A nanobody against a DUF3892 domain-containing protein

The target is a DUF3892 domain-containing protein from Candidatus Saccharibacteria.

Target sequence: MAVRIRAITKPEGDERYEAISHYWANDVRGILIPLERNWFIDWLDANGTYAFVSEDGDEARCDVKYNGHVRFLQTRADASRANNLLNLPRKRL

Starting nanobody, numbered sequentially along the chain: QVQLQESGGGLVQAGGSLKLSCTASGLIFRFASMGWFRQIARKKREFVASIGSYRNTTNYLDSVKGRFIISRDDAKNTLYLQMNSLKPEDTAVYYCAARTGFDLSSSPEDYDYWGQGTQVTVSS

In silico complex, binder last:
Amino acid sequence: MAVRIRAITKPEGDERYEAISHYWANDVRGILIPLERNWFIDWLDANGTYAFVSEDGDEARCDVKYNGHVRFLQTRADASRANNLLNLPRKRL
Amino acid sequence: QVQLQESGGGLVQAGGSLKLSCTASGLIFRFASMGWFRQIARKKREFVASIGSYRNTTNYLDSVKGRFIISRDDAKNTLYLQMNSLKPEDTAVYYCAARTGFDLSSSPEDYDYWGQGTQVTVSS
């Protein structure tokens, strides 16, 4: 089952996808929980599924990327600016 | 192929304790959310307890809170239910269940894999 990301945790002022440390998703009760980046990517891979951002009924899938140091999620390049991981609300742990 | 196998059921007097186990194979256990359900004949399966795959958060049926403890050992691919202060109304077949979600669920429809069940009988 695909997972909607609703918020992110990252350092202030860092606009890189790889700076996101946690992806926030709702549990089945609607409670928003922080998912650590490496754990979540491993979980997506193990379940053969993907994460996405959704705005106004439109969805944008996220790909798993590797920059040589860390794996991270990145919104697909053809997604609208509104449907971008980096535009999601910020949440502190 | 995913397989879940329960054990540890049996006959016990009211006030007694049992510990159920569920061994899992064919899935990556540390990424599965797990639950215990119970069923009396011809009734719907009743949620008992769940434990998430992330941070091991737990949820319990209100009537078992403080008496039952769900836990997991990811190294052994094993789910547990410690049942204390057992009552005759706890008599049921207990089922282990697994889901691919990372979070808790109390709904049997959210679980993808089921064990065959183990009978727990509590005499007065």
């Amino acid at each position: 089952m695909a997972v909607r990301i609703r918020a992110i945790t990252k350092p202030e002022g860092d606009e890189r996808y790889e700076a996101i440390s946690h992806y926030w998703a709702n549990d089945v009760r609607g409670i928003l929980i922080p998912l650590e980046r490496n754990w979540f990517i491993d979980w997506l891979d193990a379940n053969g599924t993907y994460a996405f951002v959704s705005e106004d009924g439109d969805e944008a899938r996220c790909d798993v990327k590797y920059n040589g140091h860390v794996r991270f999620l990145q919104t697909r390049a053809d997604a609208s600016r509104a449907n971008n991981l980096l535009n999601l609300p910020r949440k502190r742990l | 192929q995913v397989q879940l196998q329960e054990s540890g059921g049996g006959l016990v007097q009211a006030g007694g304790s049992l510990k159920l186990s569920c061994t899992a194979s064919g899935l990556i256990f540390r990424f599965a959310s797990m639950g215990w359900f119970r069923q009396i004949a011809r009734k719907k399966r009743e949620f008992v307890a769940s434990i998430g795959s992330y941070r091991n958060t737990t949820n319990y049926l209100d009537s078992v809170k403080g008496r039952f403890i769900i836990s997991r050992d990811d190294a052994k691919n094993t789910l547990y239910l410690q049942m204390n202060s057992l009552k005759p109304e706890d008599t049921a077949v207990y089922y282990c269940a697994a889901r691919t979600g990372f979070d808790l669920s109390s709904s049997p429809e959210d679980y993808d894999y089921w064990g065959q069940g183990t009978q727990v009988t509590v005499s007065s």

Every structure and every change in binding described here is computed, not measured.

1. We begin with Y54->H. The binder's Y54, in CDR2, lies against target P34, L35, E36 and W39 and hydrogen-bonds to the backbone of P34 and E36. The substitution leaves the binder's predicted hold on the target looser, so we keep the starting design. The mutant has no reliable pose. Histidine is probably too short to both cover this strand and reach its backbone.

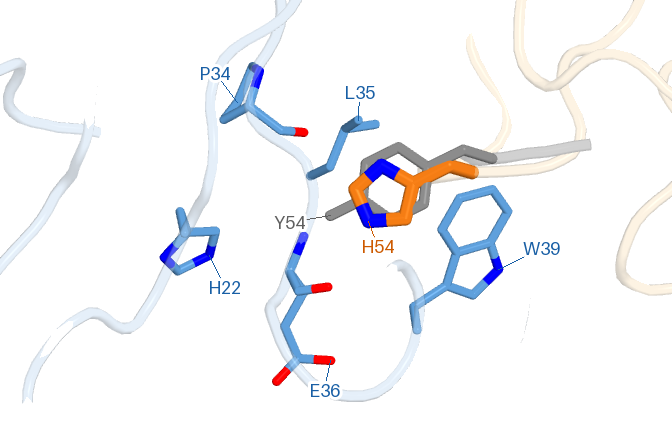
Y54->H beside target P34, L35, E36 and W39, with the old side chain gray, the new one orange and target residues blue. The close-ups each come from a single predicted structure, whose polar contacts are dashed; only those that persist from model to model count as bonds in the text.

2. Next come I28->A, T100->P and L104->P. The binder's I28, in CDR1, rests on target A46. In CDR3, T100 makes a backbone hydrogen bond to target W43, and L104 grazes target V28. The predicted verdict is a large gain, and this becomes the best design so far. P100 keeps the bond, while A28 and P104 make only glancing contact. The prolines may stiffen CDR3 in a suitable shape, but we cannot divide the credit among the three substitutions.

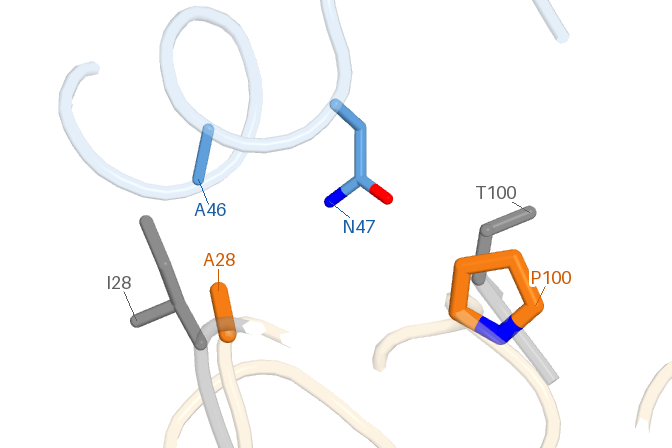
T100->P and I28->A near target A46 and N47.

3. Now take R99->S with D103->S, both in CDR3. R99 only brushes target V28. D103 contacts target D27 and V28 and hydrogen-bonds to the V28 backbone, placing two negative charges close together. Set against the best design so far, predicted binding is about the same, and neither substitution is kept. S99 has no lasting contact, while S103 preserves the packing and the bond. Removing the like charge brings no evident benefit in this pair.

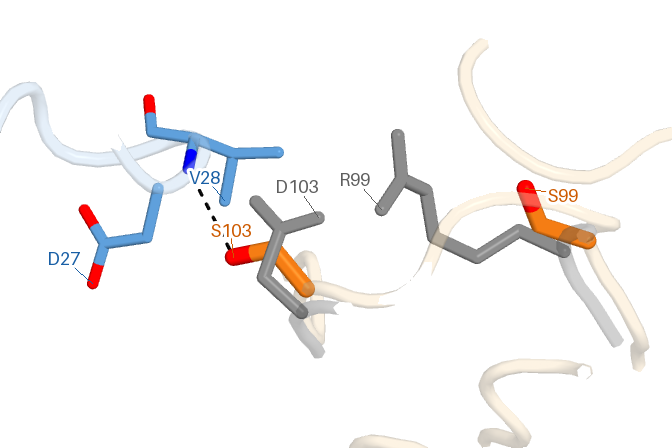
D103->S and R99->S near target D27 and V28.

4. This mutant combines F31->Y, P100->T and G101->N. The binder's F31, in CDR1, lies along the target helix at W39, D42, W43 and A46. Both F31 and P100 make backbone hydrogen bonds to W43, which G101 just touches. The computed call is much weaker binding than the best design so far. Y31 keeps the old contacts and N101 still grazes W43, but T100 lacks the bond. Threonine made that bond in the starting design, so replacing both proline and glycine may have altered the loop's shape.

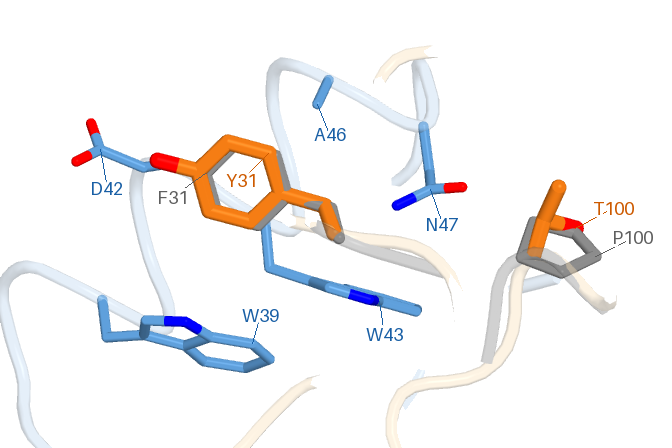
F31->Y and P100->T with target W39, D42, W43, A46 and N47.

5. We turn to G52->S and F102->Y. G52, in CDR2, has no persistent target contact, whereas F102, in CDR3, sits among the target's hydrophobic V3, I33, L35, W39 and W43. Predicted affinity comes out ahead of the best design so far, and we carry both forward. S52 still makes no regular contact. Y102 keeps the packing and adds a hydrogen bond to the backbone of target N26. Its hydroxyl is the likely source of the gain, though serine could help indirectly.

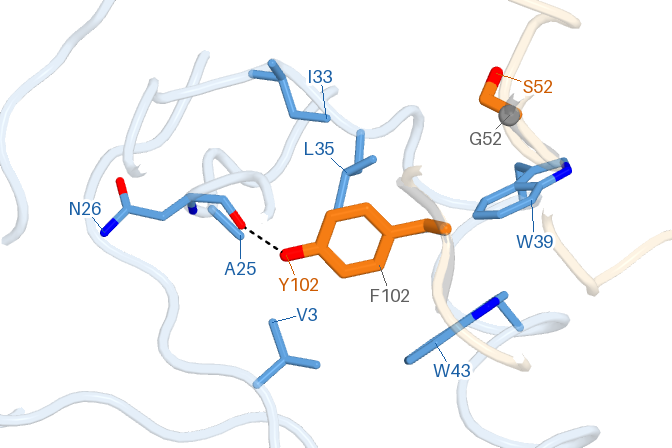
F102->Y and G52->S with target V3, N26, I33, L35, W39 and W43.

6. Consider R30->Y, D103->Q and S105->L. The binder's R30, in CDR1, forms a salt bridge with target D42. D103 sits against target D27 and bonds to the backbone of V28, which S105 skims. The modelled hold is far looser than in the best design so far, and we discard the mutant. No dependable pose emerges. Tyrosine cannot form the salt bridge, and the larger CDR3 side chains may crowd the target, but the cause is unresolved.

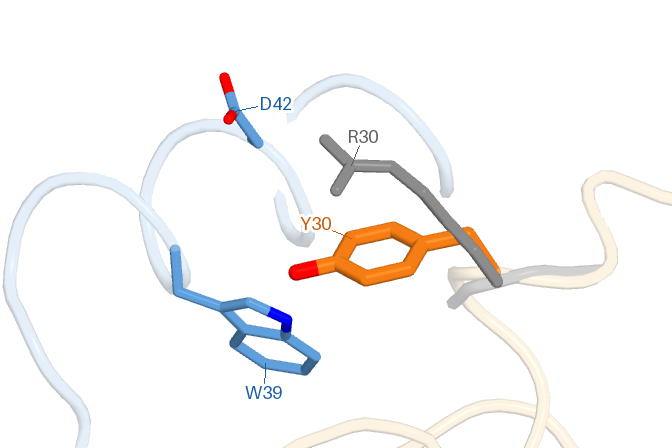
R30->Y near target W39 and D42, with the mutant laid onto the earlier design's pose.

7. Here we have R30->A, G101->W and Y102->I. R30 pairs with target D42, G101 brushes target W43, and Y102 fills the hydrophobic patch while bonding to target N26. The predicted verdict against the best design so far is a large loss. The model cannot place this mutant with confidence. Losing the ring and hydroxyl at 102 could be responsible, as could adding so much bulk at 101.

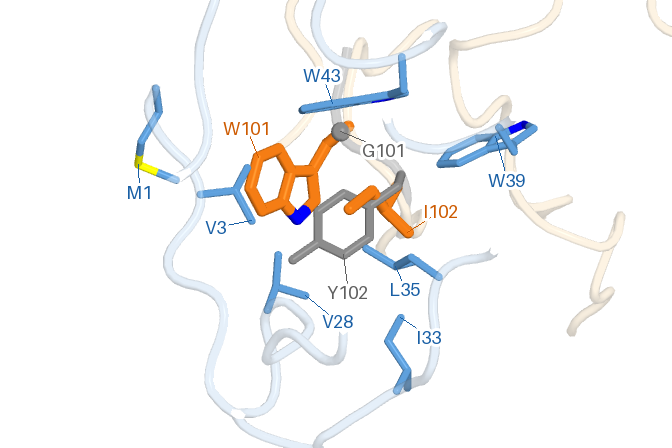
Y102->I and G101->W among target V3, I33, L35, W39 and W43.

8. Now we make G101->I alone, replacing the binder glycine that lightly touches target W43. Set against the best design so far, its predicted binding is far inferior, and it has no credible pose. So a residue with little contact can matter greatly. Glycine probably allows a tight fit or a backbone turn that a branched side chain cannot, which might also contribute to the results of mutants 4 and 7.

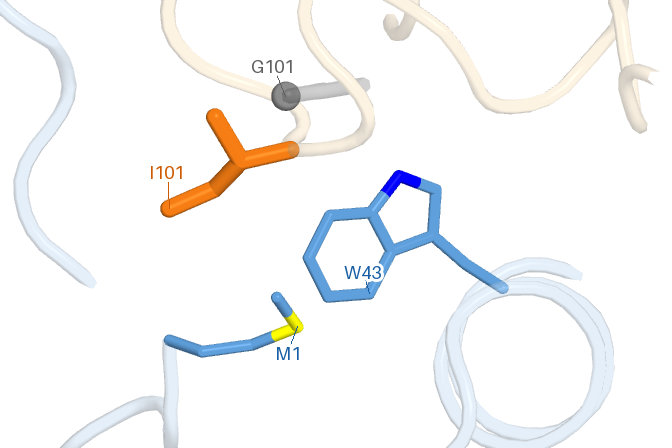
G101->I beside target M1 and W43.

9. In CDR2 we try S53->H, where the binder's small serine nestles against target W39. The computed call is greatly weakened binding relative to the best design so far. The model finds no convincing arrangement for the complex. We can infer that there is too little room for a ring beside this tryptophan.

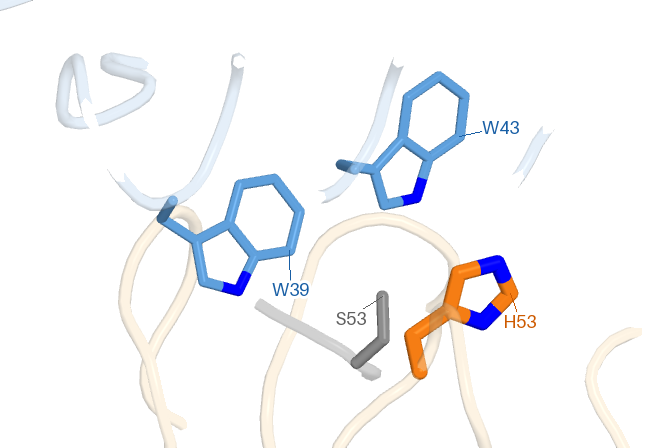
S53->H beside target W39 and W43.

10. The next mutant carries R30->K, S53->T and S105->G. These binder residues respectively pair with target D42, rest on W39 and graze V28. Predicted affinity comes out about even with the best design so far, which we retain. T53 still meets W39 and G105 still grazes V28, but K30 makes no lasting contact, and P100 loses its bond to target W43. Position 53 apparently has room for an extra methyl group, and the salt bridge seems dispensable.

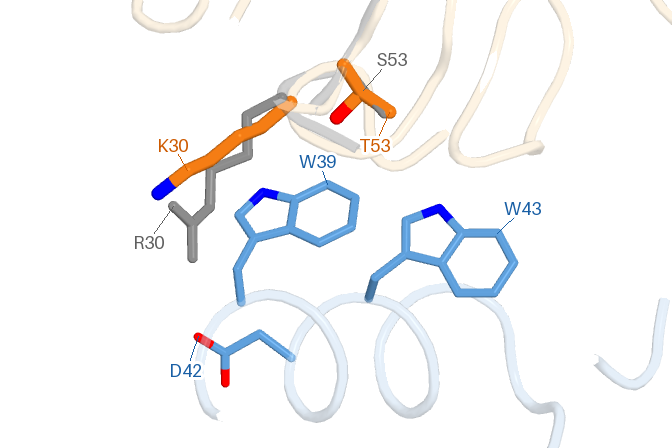
S53->T and R30->K with target W39, D42 and W43.

11. Further along CDR3 comes D110->W, at an aspartate that only skims target V28. It leaves the predicted hold tighter, giving us a new best design so far. W110 lies against V28, and its broad nonpolar ring probably suits that loop valine better than a carboxylate does. The gain comes even though P100 loses its backbone bond to target W43.

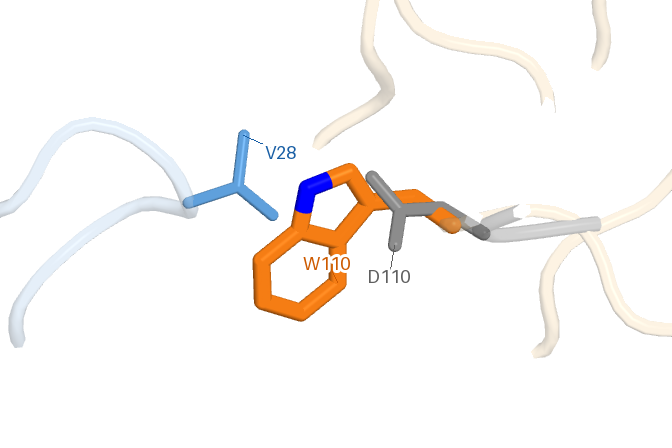
D110->W beside target V28.

12. We now combine F31->I, Y54->W and G101->Y. F31 covers the target helix from W39 to A46, Y54 lies on the strand from P34 to E36, and G101 brushes target W43. The computed verdict is a large loss against the best design so far, with no trustworthy pose. Bulk at 101 could be enough to explain it, so we learn little about the other two substitutions individually.

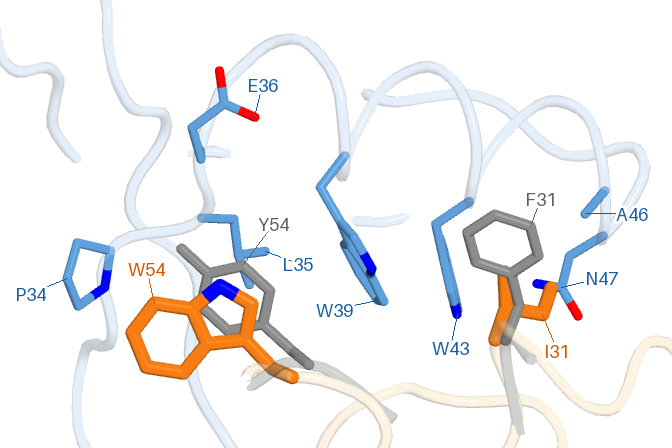
Y54->W and F31->I near target P34, L35, E36, W39 and W43, with the mutant laid onto the earlier design's pose.

13. Next is Y102->F with W110->E. Y102 occupies the hydrophobic patch and bonds to target N26, while W110 covers target V28. Set against the best design so far, predicted binding is far inferior. F102 keeps the packing but loses the bond. E110 still contacts V28, as D103 now does, and P100 regains its bond to target W43. Those contacts apparently cannot make up for losing both the hydroxyl and the tryptophan ring.

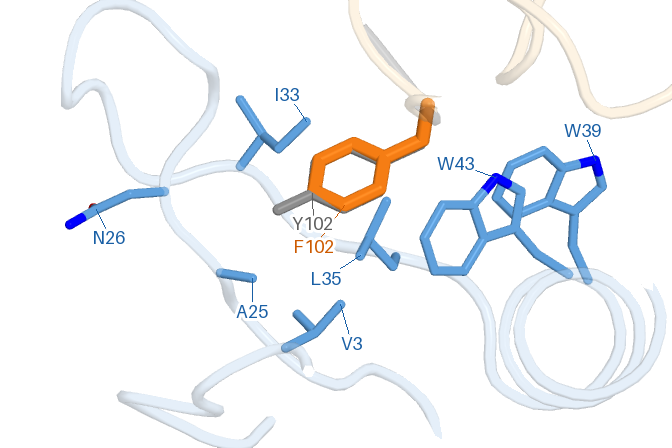
Y102->F among target V3, N26, I33, L35, W39 and W43.

14. We take P100->F on its own. At this stage the binder's proline touches target W43 and N47 only lightly. The computed call is much weaker binding than the best design so far, and the mutant has no well-defined pose. Phenylalanine both frees the backbone and adds bulk near the target helix, and either change could upset CDR3.

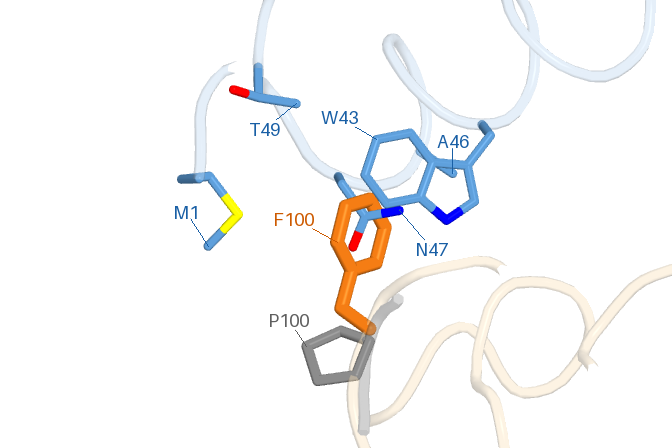
P100->F near target W43, A46 and N47, with the mutant laid onto the earlier design's pose.

15. This mutant pairs Y54->L with P100->Y. Y54 packs and hydrogen-bonds along target P34 to E36, and P100 grazes target W43 and N47. Predicted affinity comes out far behind the best design so far. The binder adopts a different pose, with L54 on target D42 and W43, and Y100 on target I33. Losing the strand hydrogen bonds and enlarging residue 100 may both disfavor the original arrangement.

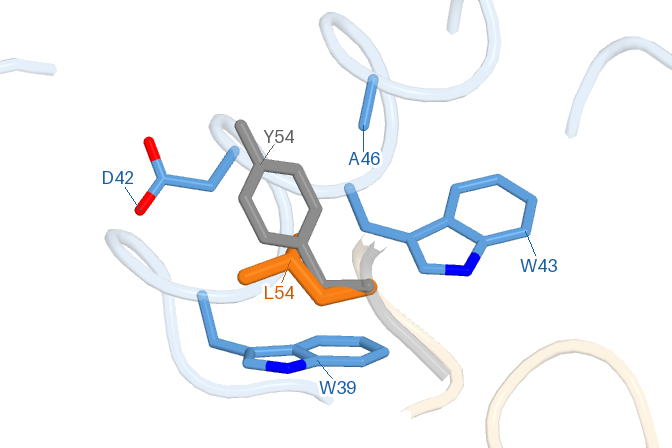
Y54->L with target W39, D42, W43 and A46, the old binder laid onto the new pose.

16. Consider A28->S with G101->V. The binder's A28 just reaches target A46, and G101 just reaches target W43. Together the substitutions leave the modelled hold far looser than in the best design so far, with no reliable pose. Valine is the likelier cause, since it branches close to the backbone like the isoleucine of mutant 8, though serine is untested alone.

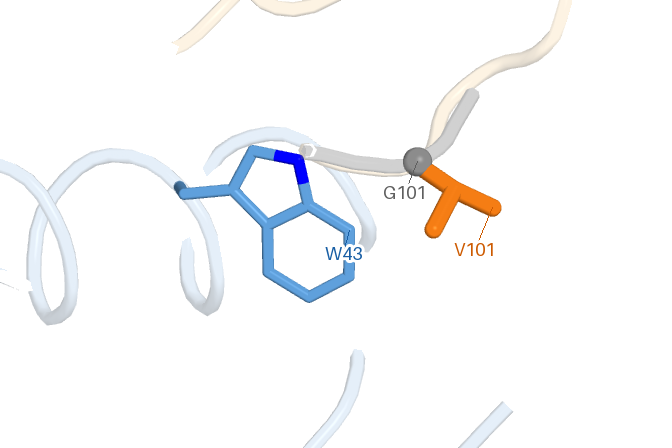
G101->V beside target W43.

17. Now come Y54->F, G101->F and Y102->R. The binder's tyrosines pack on the target and bond to its backbone, Y54 at P34 and E36 and Y102 at N26, while G101 skims W43. The predicted verdict against the best design so far is a large loss. The model settles on no pose. A missing hydroxyl, bulk at 101 and a charge in the hydrophobic patch are all plausible causes.

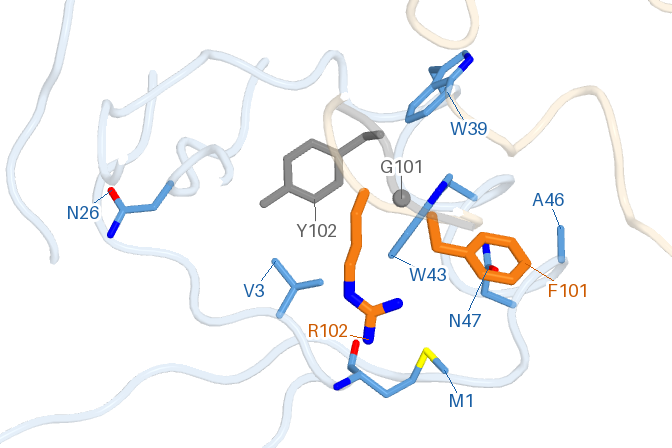
Y102->R and G101->F near target V3, N26, W39 and W43, with the mutant laid onto the earlier design's pose.

The best design overall is mutant 11, carrying I28->A, G52->S, T100->P, F102->Y, L104->P and D110->W. It is predicted to bind far better than the starting nanobody, with a confidently modelled interface.

Final sequence: QVQLQESGGGLVQAGGSLKLSCTASGLAFRFASMGWFRQIARKKREFVASISSYRNTTNYLDSVKGRFIISRDDAKNTLYLQMNSLKPEDTAVYYCAARPGYDPSSSPEWYDYWGQGTQVTVSS

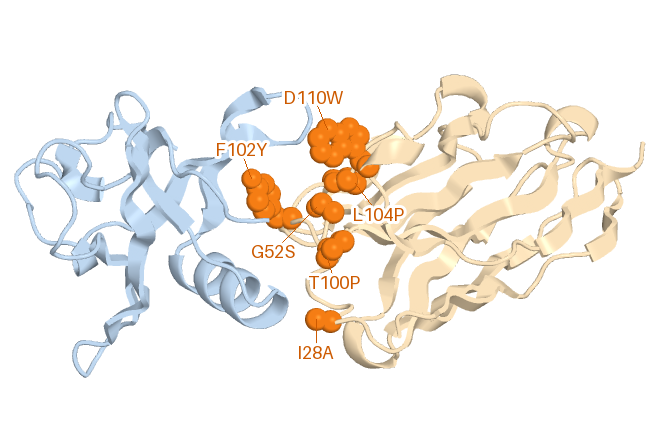
The whole final complex, with the target pale blue, the binder pale orange and side chains that differ from the start shown as orange spheres.

So what does this target want? The predictions favor aromatic side chains around its helix tryptophans, W39 and W43, and the neighboring strand. The binder's F31 covers the helix, although its replacements were never tested alone. Tyrosine suits binder positions 54 and 102, where a ring can pack while a hydroxyl reaches target backbone, at P34 and E36 for the first and N26 for the second. Tryptophan at 110 adds nonpolar contact with target V28, whose backbone bonds to the binder's D103 or, in one mutant, a serine there.

Between these anchors, the predictions favor compact residues in the binder: serine or threonine at 53, proline at 100 and glycine at 101. They argue against rings at 53, aromatics at 100 and any of the side chains tried at 101. Charge appears to matter less, since mutants that lose the salt bridge to target D42 or remove the like charge near target D27 can come out even.